# Reading a nanobody interface, one swap at a time

The target is a PilZ domain-containing protein from Microbacteriaceae. The site is a surface of strands and neighbouring loops that mixes prolines, hydrophobic side chains and charged groups.

Target sequence: MTTTRPDEIRPDKATPTEPLAYPVPFLFDRSAPPRYRLRNASLETLTGIRFSLLGAGSMPVQAPITLGPGETAEIRIHGNDLARSTVLVVRWHRDNGDEYLWRASF

Starting binder, a nanobody of 119 residues: DVQLVESGGGLVQAGGSLRLSCAASGFTFSIYQMYWGRQAPGKGREWVSGISWYGSKTAYASSVKGRFTISRDNAKNTLYLQMNNLKPEDTALYYCAKVDFGGGGSDYWGQGTQVTVSS

Backbone model:
């Protein structure tokens, strides 16, 4: 049995390719309601990005958007007590065409 | 404690070049994606350029593409930004950042180094 430090096994042992696990690429800024911002923190262009709400609240219907690396979308979402009543659903495609979904809390 | 220390800023005439450095300590530098950001007076923060943990994948904001080159030296725990053909609109506080991905992830930033481009 060999002891291995967990923080040193992960991606730095991989070949120079993307990690096997795909983390959520967005940072969600909730600091200025009703304006919310979603930044693509990855190094790839994300396409077909669209938003919907589960629960209370409202936002305009919008066409899917594209965010290049570091780019930010602003989303106006209105509601009372969104943190307890609502989930933002974010869907997107990676450049290989695969679709992903993230359920973001407020 | 995570520490990011930027250097290499200064005053330069338009068309000139500068090379920024970011010395990292307090974390395993070689396994983190890093980026440079900047903040001009009276404006919000702008993402400038990012680089993958092993250095083979890079990306640039359209405003700097072709003029700026990001690189890293994992043996020295240092991130670099080579800035060529500088313009007055490049004037800003430049900072490096460590990216923690995930649903609740956040960035960690250095204090920055000032770049001032005169016409």
């Amino acid at each position: 049995m060999t002891t291995t430090r967990p923080d040193e096994i992960r991606p730095d042992k991989a070949t120079p390719t993307e990690p096997l696990a795909y983390p959520v690429p967005f940072l969600f800024d909730r600091s200025a309601p009703p304006r919310y911002r979603l930044r693509n923190a990855s190094l790839e262009t994300l396409t077909g990005i669209r938003f919907s709400l589960l629960g209370a609240g409202s936002m305009p219907v919008q066409a899917p958007i594209t965010l290049g690396p570091g780019e930010t979308a602003e989303i106006r979402i209105h509601g009372n007590d969104l943190a307890r009543s609502t989930v933002l659903v974010v869907r997107w495609h990676r450049d290989n065409g695969d679709e992903y979904l993230w359920r973001a809390s407020f | 404690d995570v520490q990011l220390v930027e250097s290499g800023g200064g005053l330069v005439q338009a068309g000139g070049s500068l090379r920024l450095s970011c010395a990292a300590s307090g974390f395993t530098f070689s396994i983190y994606q890093m980026y440079w950001g900047r903040q001009a007076p009276g404006k919000g923060r702008e993402w400038v350029s990012g680089i993958s943990w092993y250095g083979s994948k890079t990306a640039y904001a359209s405003s700097v593409k072709g003029r700026f080159t990001i690189s890293r030296d994992n043996a020295k725990n240092t991130l670099y930004l080579q800035m060529n053909n500088l313009k007055p609109e490049d004037t800003a506080l430049y900072y490096c950042a460590k990216v923690d991905f995930g649903g609740g992830g956040s960035d960690y930033w250095g204090q920055g180094t000032q770049v001032t481009v005169s016409s």

All structures and binding changes here are computed predictions, not laboratory observations. Residues are numbered sequentially along each chain, without an antibody numbering scheme. Each variant makes one swap in the binder and is compared with the parent sequence, meaning the best design so far.

## F101N

In CDR3, the binder's F101 rests against the target's P23, P25, A41 and S42. How does asparagine here affect the favourability of binding?

Predicted favourability goes down, so F101 stays. N101 keeps no lasting contact, probably because a small amide cannot cover a proline-rich patch as an aromatic ring does.

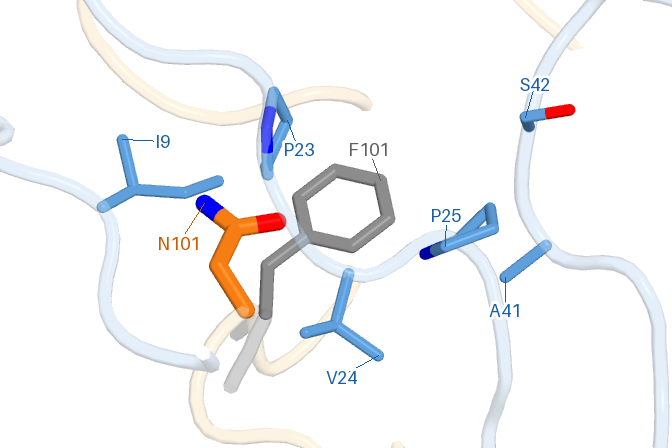
F101N beside target I9, P23, V24, P25, A41 and S42, with the old side chain gray, the new one orange and target residues blue. Here and below, any dashes link polar atoms that lie close in one sampled model; a bond that most other predictions lack is treated as absent in the text.

## Q33V

Q33, in CDR1, hydrogen-bonds to the backbone of target A41 and lies against L43. Does valine strengthen the binder's hold?

No, predicted binding gets far weaker, and Q33 remains. The variant cannot be placed reliably on the target. Valine is short and nonpolar, so losing the hydrogen bond is a plausible cause.

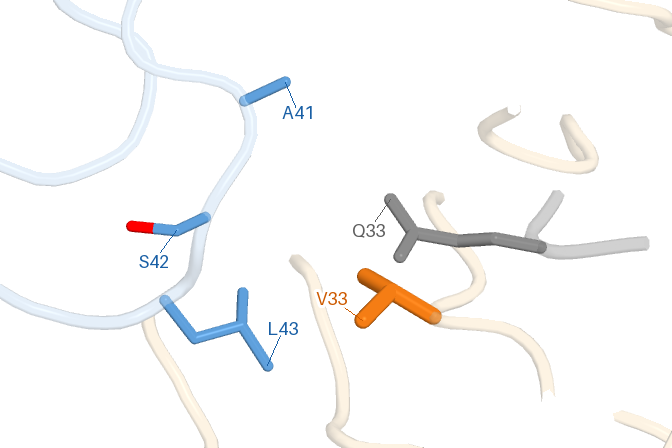
Q33V with target A41, S42 and L43.

## W53G

CDR2's W53 only grazes target T17 and P19. What consequence does removing its side chain have?

Little: computed binding is about the same, and the parent sequence stands. G53 has no persistent contact, which suggests that the large ring contributes little in this setting.

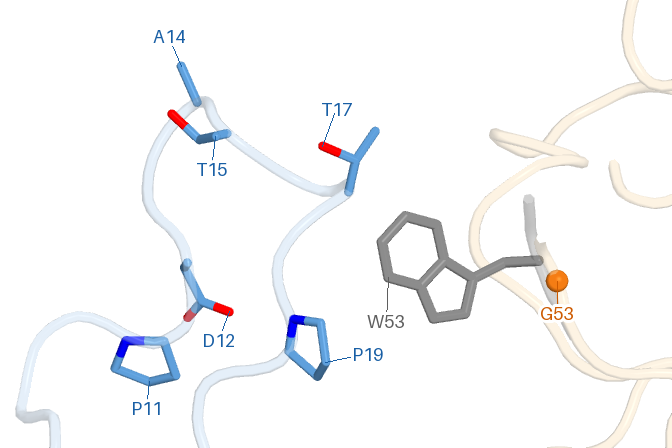
W53G with target P11, D12, A14, T15, T17 and P19.

## Y35W

Y35, in CDR1, brushes target R39. Suppose tryptophan takes its place. Is that an upgrade?

The prediction is more of a wash, and Y35 stays. W35 meets target L27, R39 and A41, and binder G102 gains a backbone hydrogen bond with target V24. The binder also shifts, perhaps at a cost that offsets these gains.

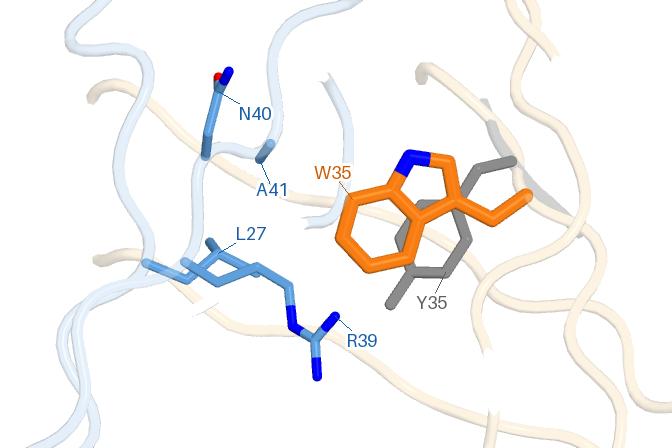
Y35W with target L27, R39, N40 and A41.

## G105Q

G105, in CDR3, makes faint contact with target L27. Would one anticipate weaker binding with glutamine?

No, comparable binding is predicted, and the swap is not kept. The binder moves, and Q105 only skims target F28 and R30, apparently finding no firm partner for its amide.

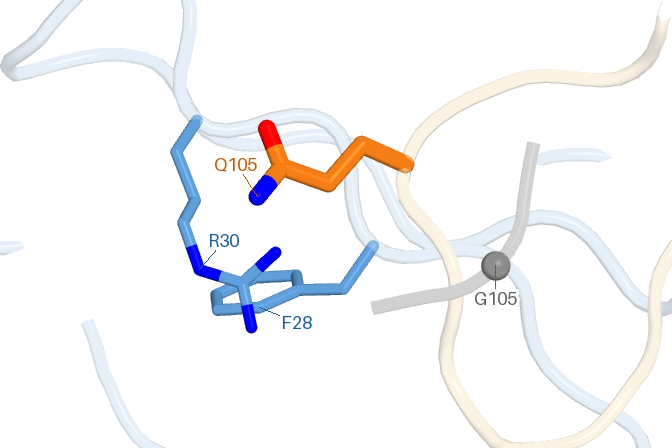
G105Q with target F28 and R30, the old binder laid onto the new pose.

## G50A

CDR2's G50 sits just within reach of target L43. Would alanine hurt the binder's grip?

Yes, the modelled grip weakens, so G50 remains. A50 still only brushes L43, and the contacts do not explain the loss. There may be little room for a methyl group.

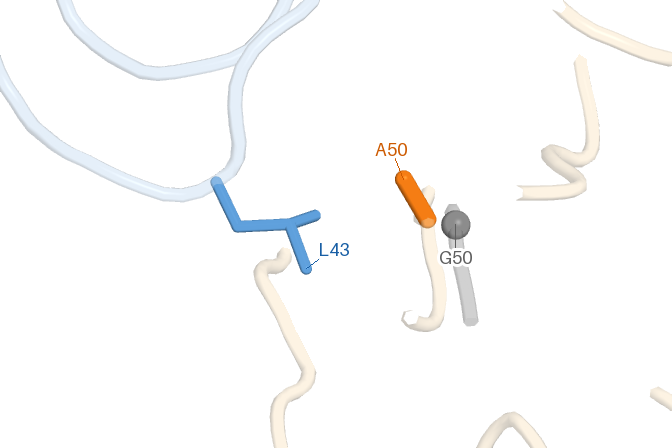
G50A with target L43.

## G105A

Return to G105 and its light touch on target L27. How does alanine affect the favourability of binding?

It goes up in the prediction, and G105A enters the parent sequence. A105 nestles against L27 and forms a backbone-to-backbone hydrogen bond with target F26. The methyl probably suits the leucine while steadying the loop along the target strand, a fit that the longer, polar glutamine does not achieve.

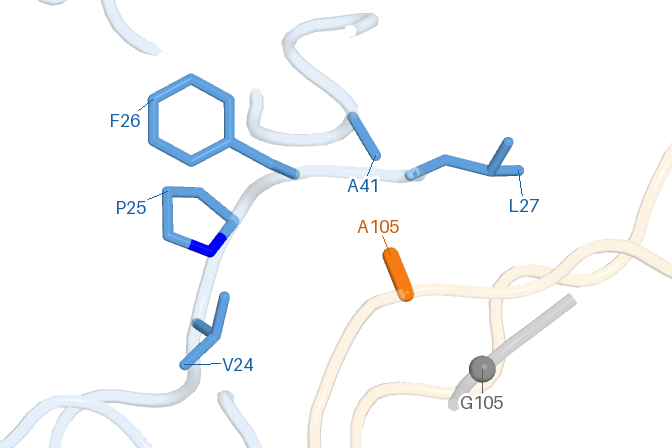
G105A with target V24, P25, F26, L27 and A41.

## G104I

Next door, G104 grazes target V24, F26 and W102. Does isoleucine strengthen the hold on these hydrophobic residues?

No, predicted binding gets weaker, and G104 stays. The binder shifts, leaving I104 in glancing contact with target L27. A branched side chain may keep the loop from lying close.

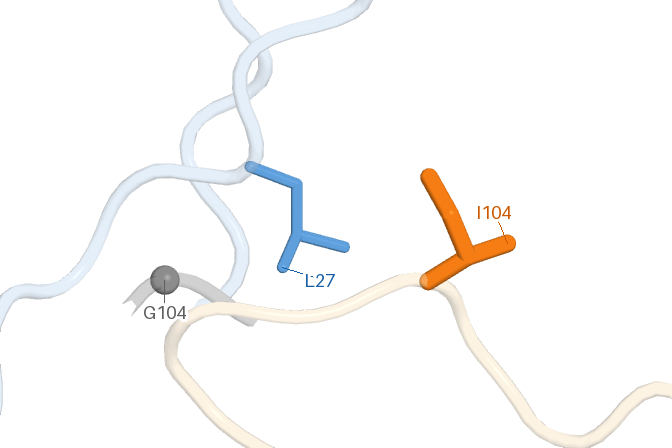
G104I with target L27, the old binder laid onto the new pose.

## G104K

Take the same glycine, beside target V24, F26 and W102. What consequence does a flexible, charged lysine have?

Computed binding becomes far weaker, and the parent sequence is unchanged. No dependable bound arrangement emerges. Together with isoleucine, this suggests that bulk fits poorly here, and charge in a hydrophobic neighbourhood may add to the penalty.

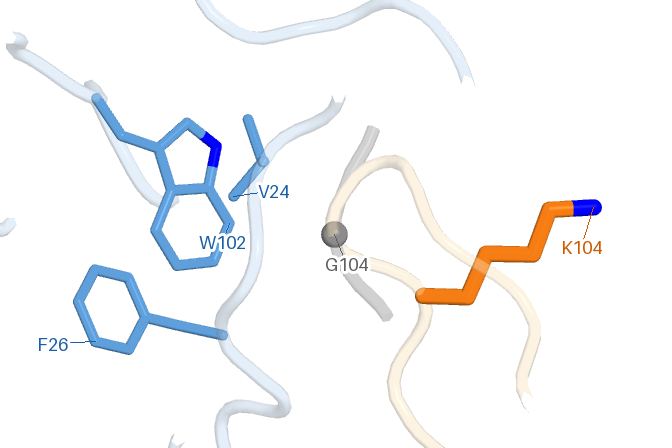
G104K laid onto the earlier design's pose, with target V24, F26 and W102.

## Y54F

Y54, in CDR2, leans on target P16. Suppose it loses its hydroxyl and becomes phenylalanine. Is that an upgrade?

No, it is a predicted downgrade and is set aside. F54 only brushes target T15. Elsewhere, binder F101 gains contact with target S42, and binder G102 and G103 form backbone hydrogen bonds with target V24 and F26. These gains leave the loss unexplained, though polarity at position 54 may matter.

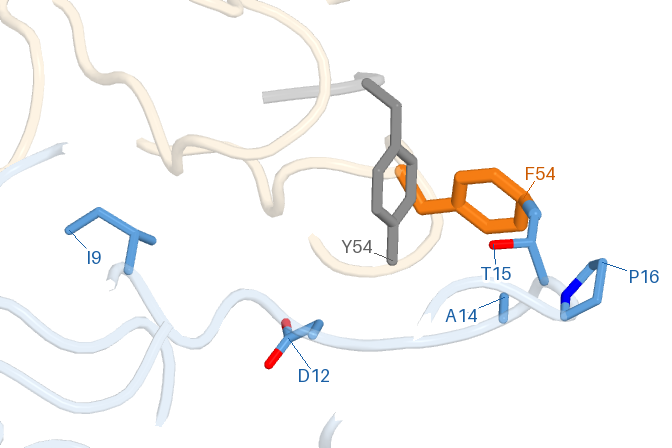
Y54F with target I9, D12, A14, T15 and P16.

## G50N

G50 again lies at the edge of target L43. Would asparagine hurt the grip?

Yes, the modelled grip is far weaker, and glycine remains. The binder's placement becomes uncertain. With alanine costly and the larger asparagine more so, crowding is a reasonable inference.

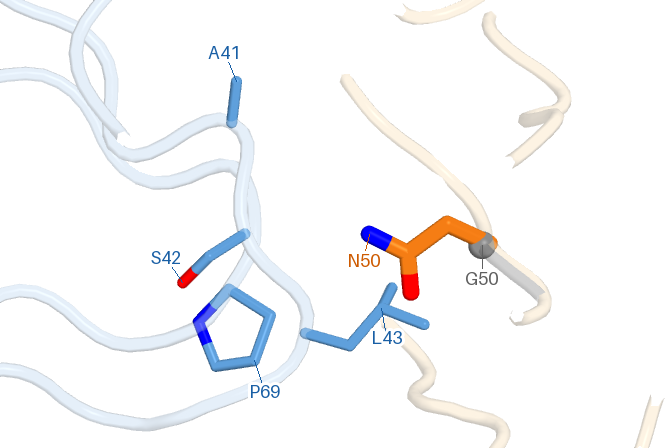
G50N laid onto the earlier design's pose, with target A41, S42, L43 and P69.

## G103D

CDR3's G103 lightly touches target W102. Would one anticipate weaker binding with aspartate?

No, better binding is predicted, and G103D joins G105A in the parent sequence. The pose adjusts, and D103 hydrogen-bonds to W102. A carboxylate is a good acceptor for tryptophan's ring NH, which may explain the gain.

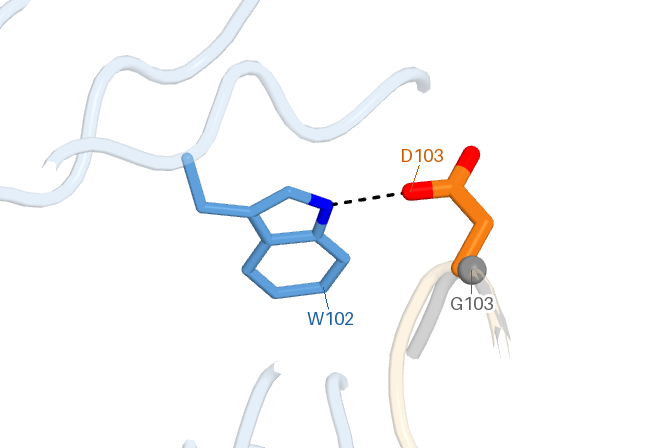
G103D with target W102.

## D107L

D107, in CDR3, forms a salt bridge with target R39 and rests against L27. How does leucine affect the favourability of binding?

Predicted favourability goes down, so D107 stays. L107 keeps the L27 contact but loses the bridge. As the binder shifts, its Y35 leaves target R39 to lie against A41 and hydrogen-bond to that backbone, apparently too little to replace the charge pair.

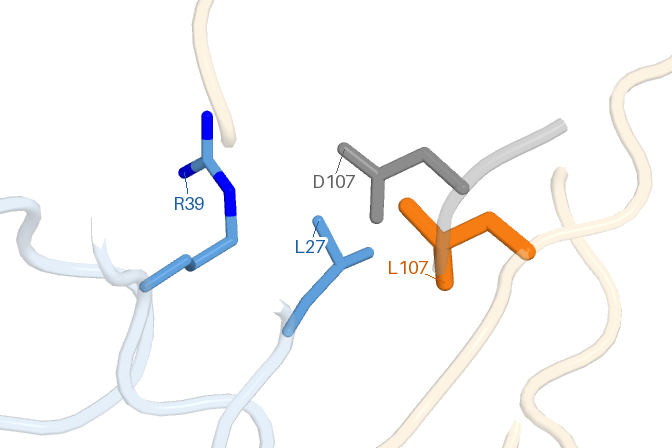
D107L with target L27 and R39.

## Y54D

In the present parent sequence, Y54 no longer has a stable target contact. Does aspartate strengthen the binder's hold?

Yes, predicted binding strengthens, and Y54D is carried forward. D54 has no stable contact either, the binder shifts, and its D107 loses touch with target L27. The contacts do not explain the gain, although a preference for polarity would fit both this variant and Y54F.

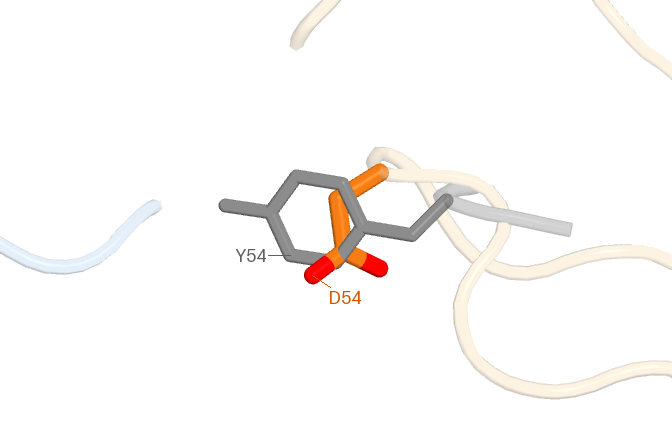
Y54D, with no target residue close enough to be drawn.

## D107Q

Binder D107 still pairs with target R39. What consequence does a polar but neutral glutamine have?

Computed binding becomes weaker, and aspartate remains. In a shifted pose, Q107 hydrogen-bonds to R39 and lies against target L27. Both neutral replacements lose ground, which points to the charge itself.

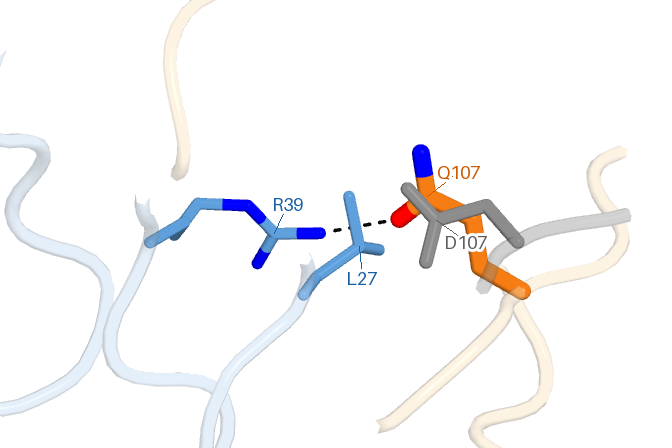
D107Q with target L27 and R39.

## V99Y

V99, in CDR3, just reaches target A41. Suppose tyrosine takes its place. Is that an upgrade?

No, it is a large predicted downgrade, and V99 stays. Y99 presses against A41, but the binder moves and loses both the D103 hydrogen bond to target W102 and the D107 salt bridge with target R39. The ring probably pushes CDR3 out of position.

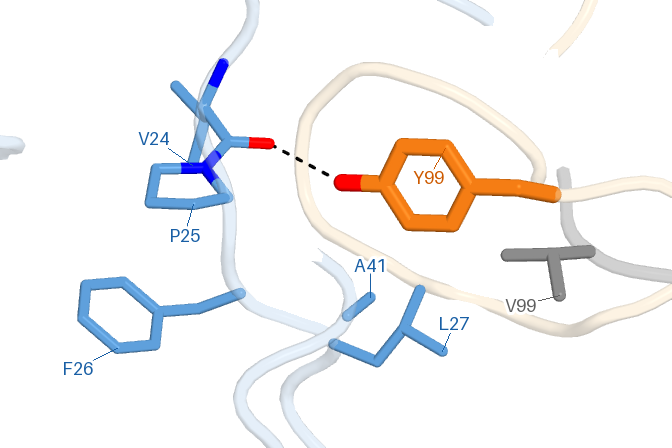
V99Y with target V24, P25, F26, L27 and A41.

## Y54D/G103D/G105A

The best design of the series carries Y54D/G103D/G105A. Its predicted binding is far better than that of the start, and its interface is modelled with confidence.

Final sequence: DVQLVESGGGLVQAGGSLRLSCAASGFTFSIYQMYWGRQAPGKGREWVSGISWDGSKTAYASSVKGRFTISRDNAKNTLYLQMNNLKPEDTALYYCAKVDFGDGASDYWGQGTQVTVSS

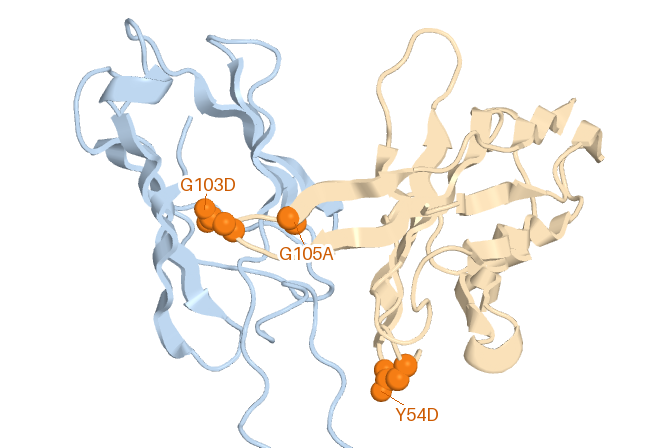
The final complex, with the target pale blue, the binder pale orange and side chains that differ from the start as orange spheres.

So what does this target want from a binder? In CDR3, the predictions favour an aromatic F101 against target P23 and A41, an acceptor such as D103 for target W102, a small A105 along target F26 and L27, and a negative charge at 107 for target R39. In CDR1, they favour Q33, which reaches the backbone of target A41 and lies against L43. Aspartate is preferred at binder position 54, without a direct partner.

The rest of the modelled interface sets binder I31 against target R10, Y35 against R39, W47 against P69 and G70, W53 against E8 and R10, and A59 against P69. Of these, only positions 35 and 53 are varied, with little predicted effect in the starting design.

The predictions argue against enlarging binder G50, putting bulk at G104 or V99, and neutralising D107. They also caution that a variant can gain contacts and still be expected to bind no better.